# Nanobody substitutions against a COX assembly protein

The target is COX assembly mitochondrial protein from Chlamydomonadales.

Target sequence: MAATATDTVASGLVRSGAEAVEDSHVSPHARNKIVLKLSRIGEERCKSFIEDFNLCCKGRSFGQIFCKGKYNASQECIHRYMNEANFELVARRWISAGRPRKPDWGELLAGVQEEGDRLGRGAAERAGAAKS

Starting nanobody, numbered sequentially: QVQLVESGGGSVQPGGSLRLSCVVSGYSFLLRSVGWFRQVPGKGLEWVSGIDRLEGSTYYADSVKGRFTISQDNAKNTVYLQMNSLKPEDTAMYYCAADRIFVPGKPLAEYWGKGTQVTVSS

A model of the two together, with the target as the first chain:
């Protein structure tokens, strides 16, 4: 099978390459399961940012506007874990494992948290928010 | 690119029902909060309802509690708003909105749909 793996855009993605494997590699159900796993990592690792945003929003109708800085910080943290590259990585691992109904999520998610943590340290250093 | 596409709007008499749909596509795997806002021309944006896609928790504005039900179909990547016992004051442009962050009971909107019109009149 000579599949080009360069095309990772949405399910409507018609592989421009001649992939012999079925074009739609991830069902909506499997996609949602992968999303939930990535979301749980993001929520856990970004908990302090989300809590800071939530505190700022207390008593405000649409805190996203009034607490823009804390909202943006929360978004930046979440994006380190919940991003296209991580989705594609986990999806590819799931496919390579044979699309199991009950996958070993520890193996599928390996390295996701560590990479996001590394990106977070880099971002903090660039922003001058270096550790005290 | 995340896209939110609403449908199901229309005209209905008072007391009638409509079901709005919001299909979430693109990088939808990142969206945890999905909800509905509405806007009456000349008035501010009003939050209507929201759902946490991860845990399934649902939230409603007081003005719609008991009449509107938000739900989801993960297989279709779609969120629904069932609107029953519609009143003239429910007339508005209804927008689907979504966000990667979920805060219980707080409206959040990183992405917005184009809206679907709901008109309730005799």
């Amino acid at each position: 099978m000579a599949a080009t793996a360069t095309d990772t855009v949405a399910s409507g993605l018609v592989r421009s390459g001649a992939e012999a494997v079925e074009d739609s590699h991830v069902s909506p159900h499997a996609r949602n399961k992968i999303v939930l796993k990535l979301s749980r990592i993001g929520e856990e690792r970004c908990k302090s940012f989300i809590e800071d945003f939530n505190l700022c929003c207390k008593g405000r109708s649409f805190g996203q506007i009034f607490c823009k800085g804390k909202y943006n910080a929360s978004q930046e943290c979440i994006h380190r874990y919940m991003n296209e590259a991580n989705f594609e990585l986990v999806a590819r691992r799931w496919i390579s494992a044979g699309r199991p109904r009950k996958p070993d999520w520890g193996e599928l998610l390996a390295g996701v948290q560590e990479e996001g943590d590394r990106l977070g340290r880099g971002a903090a250093e660039r922003a001058g928010a270096a550790k005290s | 690119q995340v896209q939110l596409v609403e449908s199901g709007g229309g005209s209905v008499q008072p007391g009638g029902s409509l079901r709005l749909s919001c299909v979430v596509s693109g990088y939808s795997f990142l969206l945890r909060s999905v909800g509905w806002f509405r806007q009456v021309p000349g008035k501010g944006l009003e939050w209507v309802s929201g759902i946490d896609r991860l845990e399934g928790s649902t939230y409603y504005a007081d003005s719609v509690k008991g009449r509107f039900t938000i739900s989801q179909d993960n297989a279709k990547n779609t969120v629904y708003l069932q609107m029953n016992s519609l009143k003239p004051e429910d007339t508005a442009m209804y927008y689907c909105a979504a966000d990667r962050i979920f805060v219980p009971g707080k409206p959040l909107a990183e992405y917005w749909g184009k809206g679907t019109q709901v008109t309730v009149s005799s």

All structures and effects described here come from computational prediction, not from measurement.

Design 1. The binder's CDR3 loop takes R to L at position 100 and P to W at position 107. R100 hydrogen-bonds to target H79 and the M82 backbone, while P107 has no steady partner. The predicted effect is strongly negative, and the binder cannot be placed reliably. Leucine cannot make arginine's side-chain hydrogen bonds, though the bulky tryptophan may also contribute.

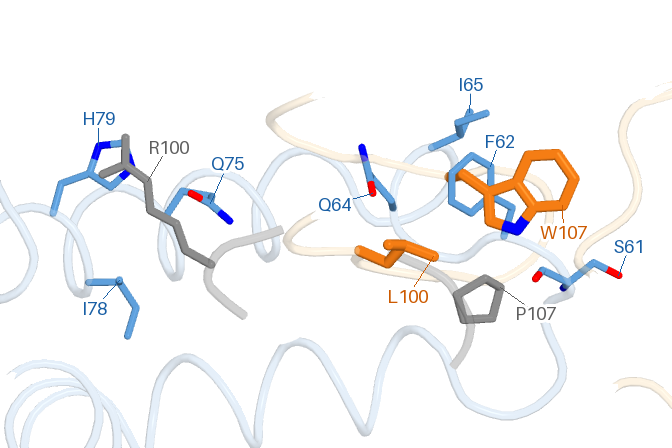
R to L at 100 and P to W at 107, overlaid on the earlier pose near target Q64 and H79, with old side chains gray, new ones orange and target residues blue. Here and below, any dashes link polar atoms that lie close in one sampled model; a bond that most other predictions lack is treated as absent in the text.

Design 2. The substitutions are L to M at position 30, in CDR1, and I to F at position 101. L30 touches target N83, and I101 lies against helical target residues S74, Q75 and I78. This is a far poorer predicted binder, with no dependable pose. A phenyl ring may be too large to fit against that helix.

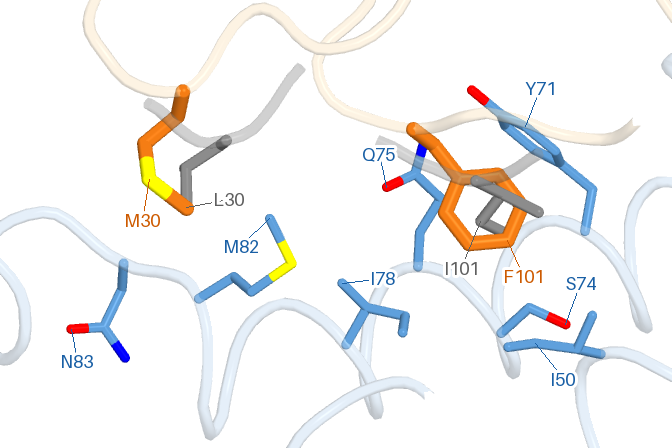
L to M at 30 and I to F at 101, with target S74, I78 and N83.

Design 3. L to K at position 108 accompanies E to I at position 110. L108 rests on target F53, while E110 grazes target Y71, Q75 and H79. The pair is computed to be highly unfavorable, leaving the binding geometry uncertain. Putting a charge against hydrophobic F53 is one plausible cost.

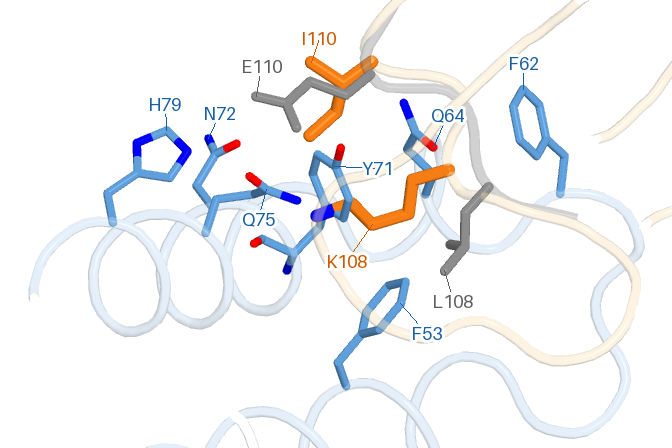
L to K at 108 and E to I at 110, overlaid on the earlier pose near target F53, Y71 and H79.

Design 4. D to I at position 99 comes with R to Y at position 100. D99 hydrogen-bonds to target Y71 and Q75, and R100 to target H79 and M82. The predicted effect is large and negative. No clear pose emerges, perhaps because neighboring polar anchors disappear together.

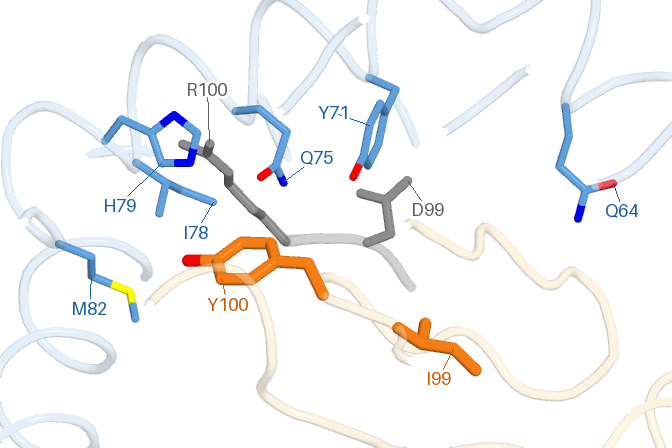
D to I at 99 and R to Y at 100, with target Y71, Q75 and H79.

Design 5. Next are R to F at position 100 and A to Y at position 109. R100 engages target H79 and M82, and the A109 backbone hydrogen-bonds to target Q64. The result is a poorer predicted binder. F100 lies against target I78, H79 and M82, and Y109 brushes target Y71. Both positions lose their hydrogen bonds, which nonpolar contact apparently does not replace.

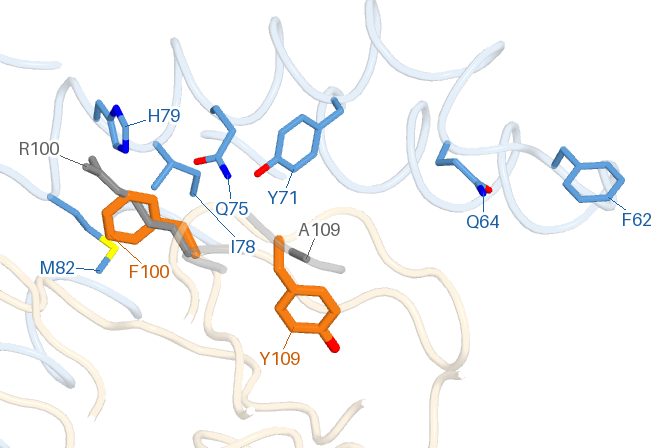
R to F at 100 and A to Y at 109, with target Q64, Y71, H79 and M82.

Design 6. This design has L to F at position 30 and D to S at position 99. L30 meets target N83, while D99 bonds to target Y71 and Q75. The combination is computed to be very unfavorable, and its contacts are unresolved. Serine can hydrogen-bond, but may be too short to reach both partners.

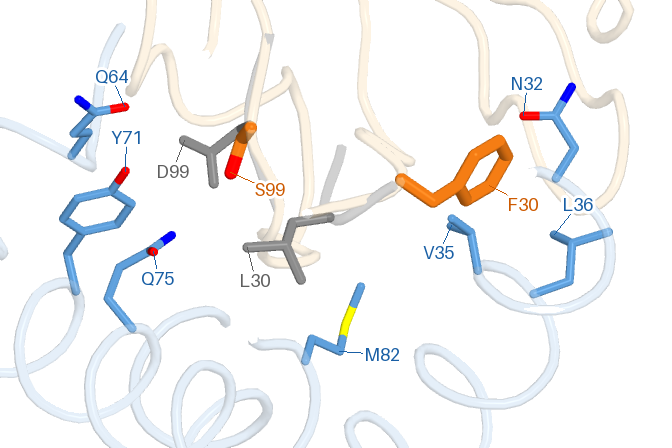
L to F at 30 and D to S at 99, overlaid on the earlier pose near target V35, Y71 and Q75.

Design 7. L to Y at position 30 is paired with A to L at position 109. The old residues contact target N83 and Q64, respectively. The design is a much poorer predicted binder and lacks a trustworthy pose. Both side chains grow, so crowding at either site is possible.

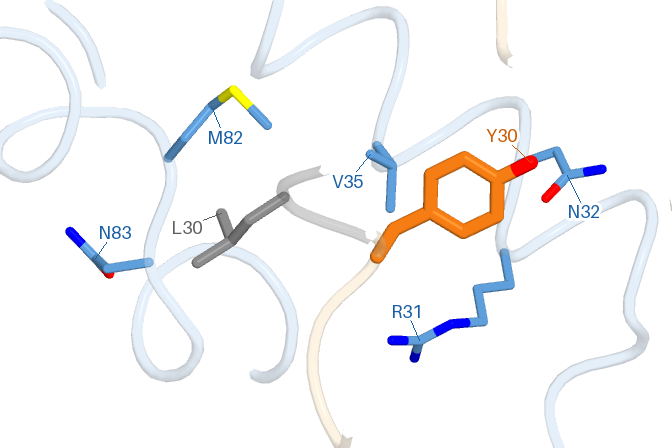
L to Y at 30, with target V35, M82 and N83.

Design 8. R to N at position 100 joins E to Y at position 110. R100 bonds to target H79 and M82, whereas E110 only skims the helix carrying H79. The predicted effect is sharply negative, with no settled placement. Asparagine is polar but may lack the necessary reach, and tyrosine's share cannot be separated.

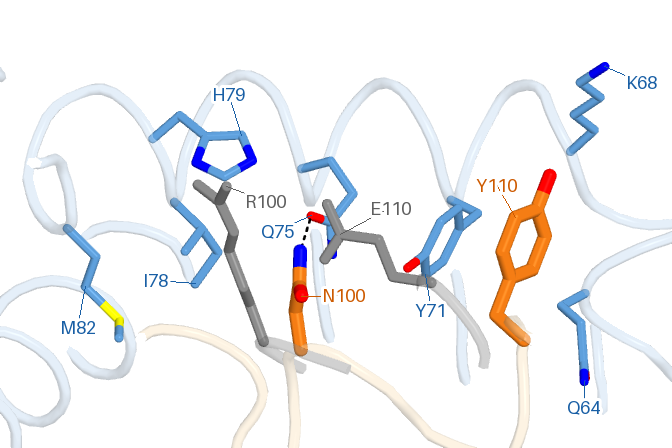
R to N at 100 and E to Y at 110, with target Q75, H79 and M82.

Design 9. The sole substitution is L to F at position 54, in CDR2, where leucine touches target L36. The predicted effect is neutral, so the starting design remains the running best. F54 contacts target V35 and S39 instead, seemingly trading one modest contact patch for another.

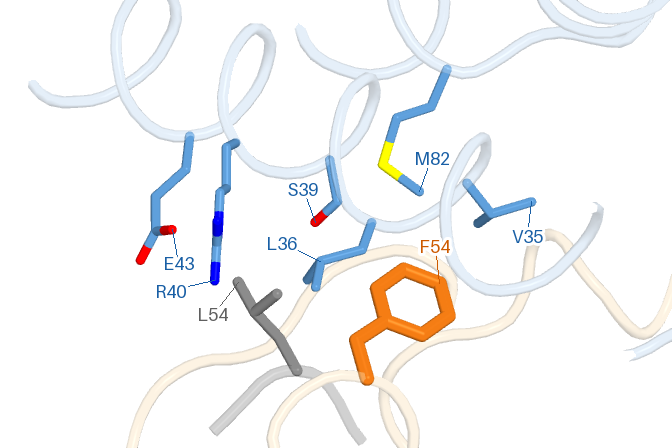
L to F at 54, with target V35, L36 and S39.

Design 10. CDR3 takes V to I at position 103 and L to F at position 108. V103 only grazes target I50 and N54, and L108 touches target F53. This is a better predicted binder and becomes the running best. The pose shifts: I103 meets target F53 and Y71, while F108 nestles among target F53, Q64, I65, C67, K68 and Y71. The larger nonpolar side chains probably fill this aromatic patch more fully, though neither earns the credit alone.

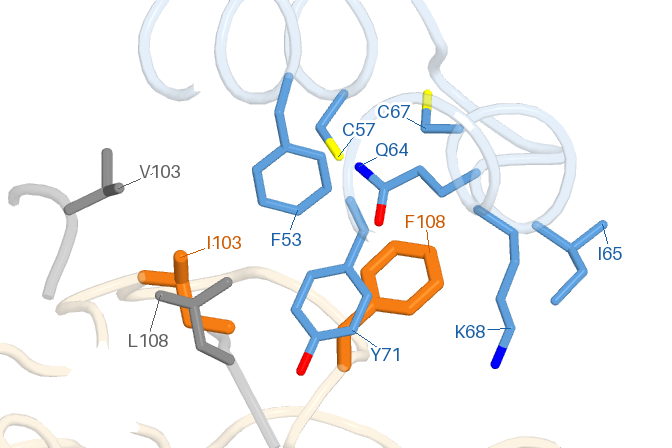
V to I at 103 and L to F at 108, with the old binder overlaid on the new pose near target F53, K68 and Y71.

Design 11. The substitutions are K to F at position 106 and E to Q at position 110. In the running best, K106 lies along target F53 and C57, and E110 hydrogen-bonds to target H79. Together they are computed to be strongly unfavorable, and no reliable complex results. Lysine's flexibility or glutamate's charge may matter here.

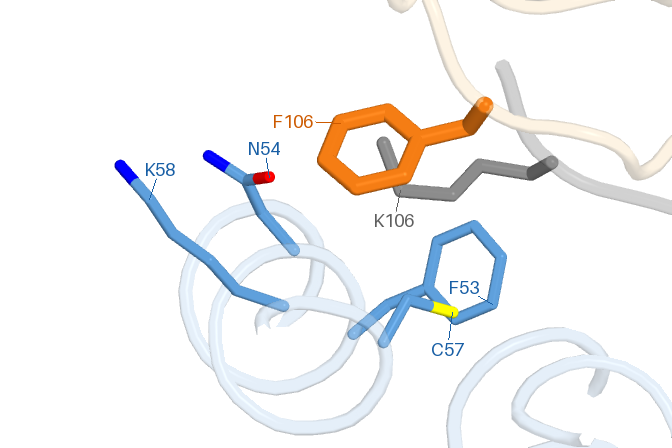
K to F at 106, with target F53, N54 and C57.

Design 12. L to Y at position 54 comes with A to L at position 109. L54 now contacts target V35 and L36, and A109 lightly touches target Y71. A far poorer predicted binder results, its pose uncertain. Because position 54 tolerates a ring in design 9, suspicion leans toward bulk at 109, although tyrosine's hydroxyl could also interfere.

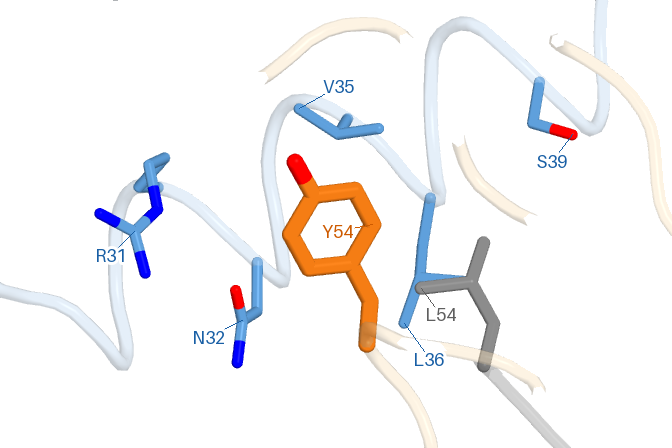
L to Y at 54, with target V35, L36 and S39.

Design 13. F to I at position 102 changes a CDR3 residue with no persistent target contact. The predicted effect is positive, and the substitution joins the running best. I102 has no steady partner either, so contacts do not explain the gain. An influence on loop shape is conceivable.

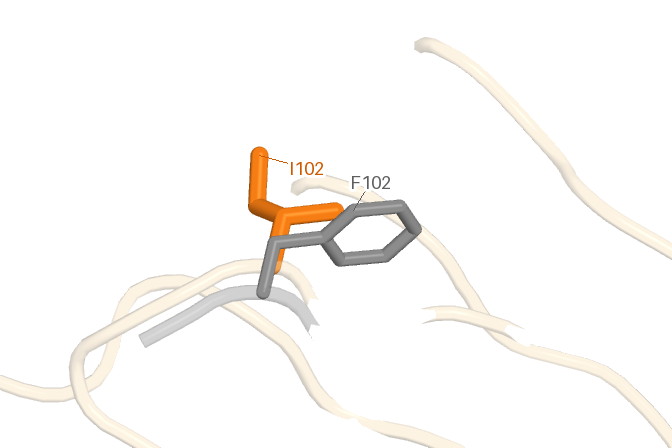
F to I at 102, with no target residue near enough to draw.

Design 14. R to Y at position 100 is combined with F to G at position 108. R100 lies against target I78, H79 and M82, and F108 occupies the patch around target F53 and Y71. The pair is computed to be severely unfavorable, with no credible placement. Glycine presumably leaves that patch empty, while tyrosine may disturb the other anchor.

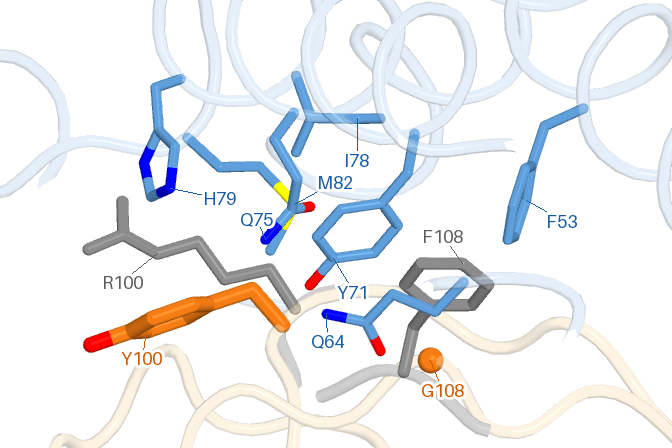
R to Y at 100 and F to G at 108, with target F53, Y71, H79 and M82.

Design 15. CDR1 takes R to K at position 32, and CDR2 takes R to V at position 53. R32 forms a salt bridge with target E43 and a hydrogen bond with target S39, while R53 just reaches target N32. The change is computed to be favorable, and both substitutions enter the running best. K32 keeps only the salt bridge, and V53 makes no lasting contact. Less positive charge near a target helix bearing R31 and R40 might help, but the contacts offer no clear explanation.

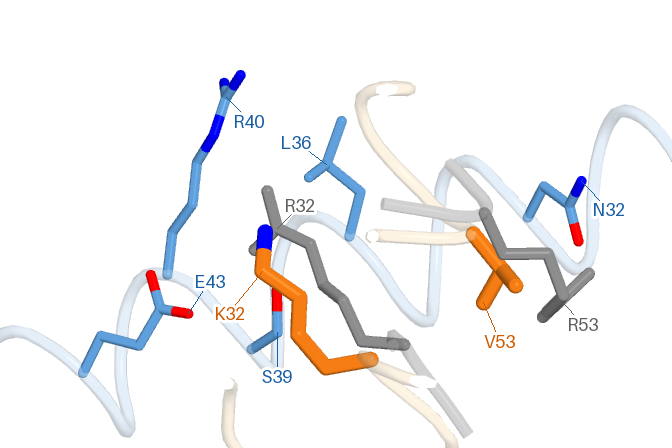
R to K at 32 and R to V at 53, with target N32, S39 and E43.

Design 16. I to L at position 103 alters a side chain lying against target F53 and Y71. Predicted binding is essentially unchanged, and the running best keeps isoleucine. L103 retains the F53 contact alone, suggesting some latitude in the shape of this nonpolar residue.

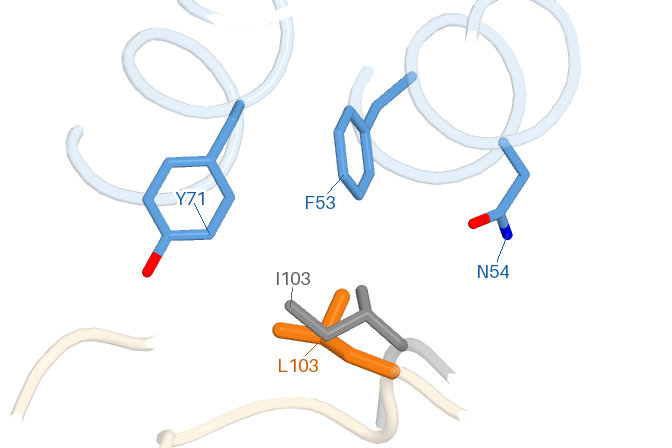
I to L at 103, with target F53, N54 and Y71.

Design 17. L to S at position 30 accompanies K to M at position 106. L30 now sits among target V35, N83, E84 and F87, and K106 runs along target F53, N54 and C57. The predicted effect is strongly negative. S30 touches only target M82, and M106 only target C57. Binder F29 also moves from target R31 to N83, and binder I101 gains target Y71. Reduced packing at the two substituted sites is a likely cause.

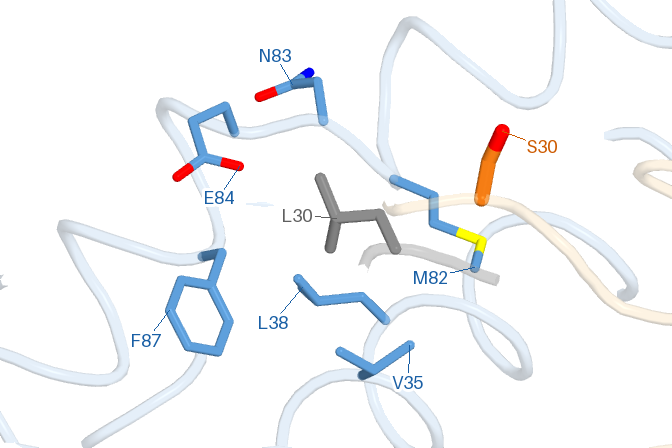
L to S at 30, with target V35, M82, N83 and F87.

The overall best is design 15, a far better predicted binder than the start. It carries K32, V53, I102, I103 and F108.

Final sequence: QVQLVESGGGSVQPGGSLRLSCVVSGYSFLLKSVGWFRQVPGKGLEWVSGIDVLEGSTYYADSVKGRFTISQDNAKNTVYLQMNSLKPEDTAMYYCAADRIIIPGKPFAEYWGKGTQVTVSS

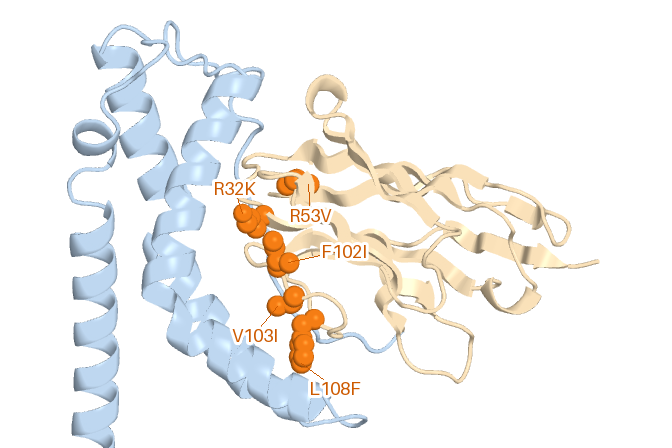
The final complex, with the target pale blue, the binder pale orange and side chains that differ from the start as orange spheres.

The predictions favor an interface carried mainly by CDR3. Its nonpolar part places an aliphatic residue at 103 and an aromatic ring at 108 against target F53 and Y71, with I101 on target I50 and I78 and the long K106 along target F53, N54 and C57. Its polar part uses D99 to hydrogen-bond to target Y71 and Q75, R100 to reach target H79 and the M82 backbone, and E110 to bond to H79.

Outside CDR3, the favored pattern is leucine at 30 against target V35 and F87, a positive charge at 32 facing target E43, a hydrophobic residue at 54, and E55 paired with target R40. I102 and V53 are worth keeping despite their lack of steady contacts.

The predictions argue against replacing D99, R100, L30, K106 or E110, enlarging I101 or A109, and putting lysine or glycine at 108. Each of these warnings comes from paired substitutions, so the cost of any one change remains an inference.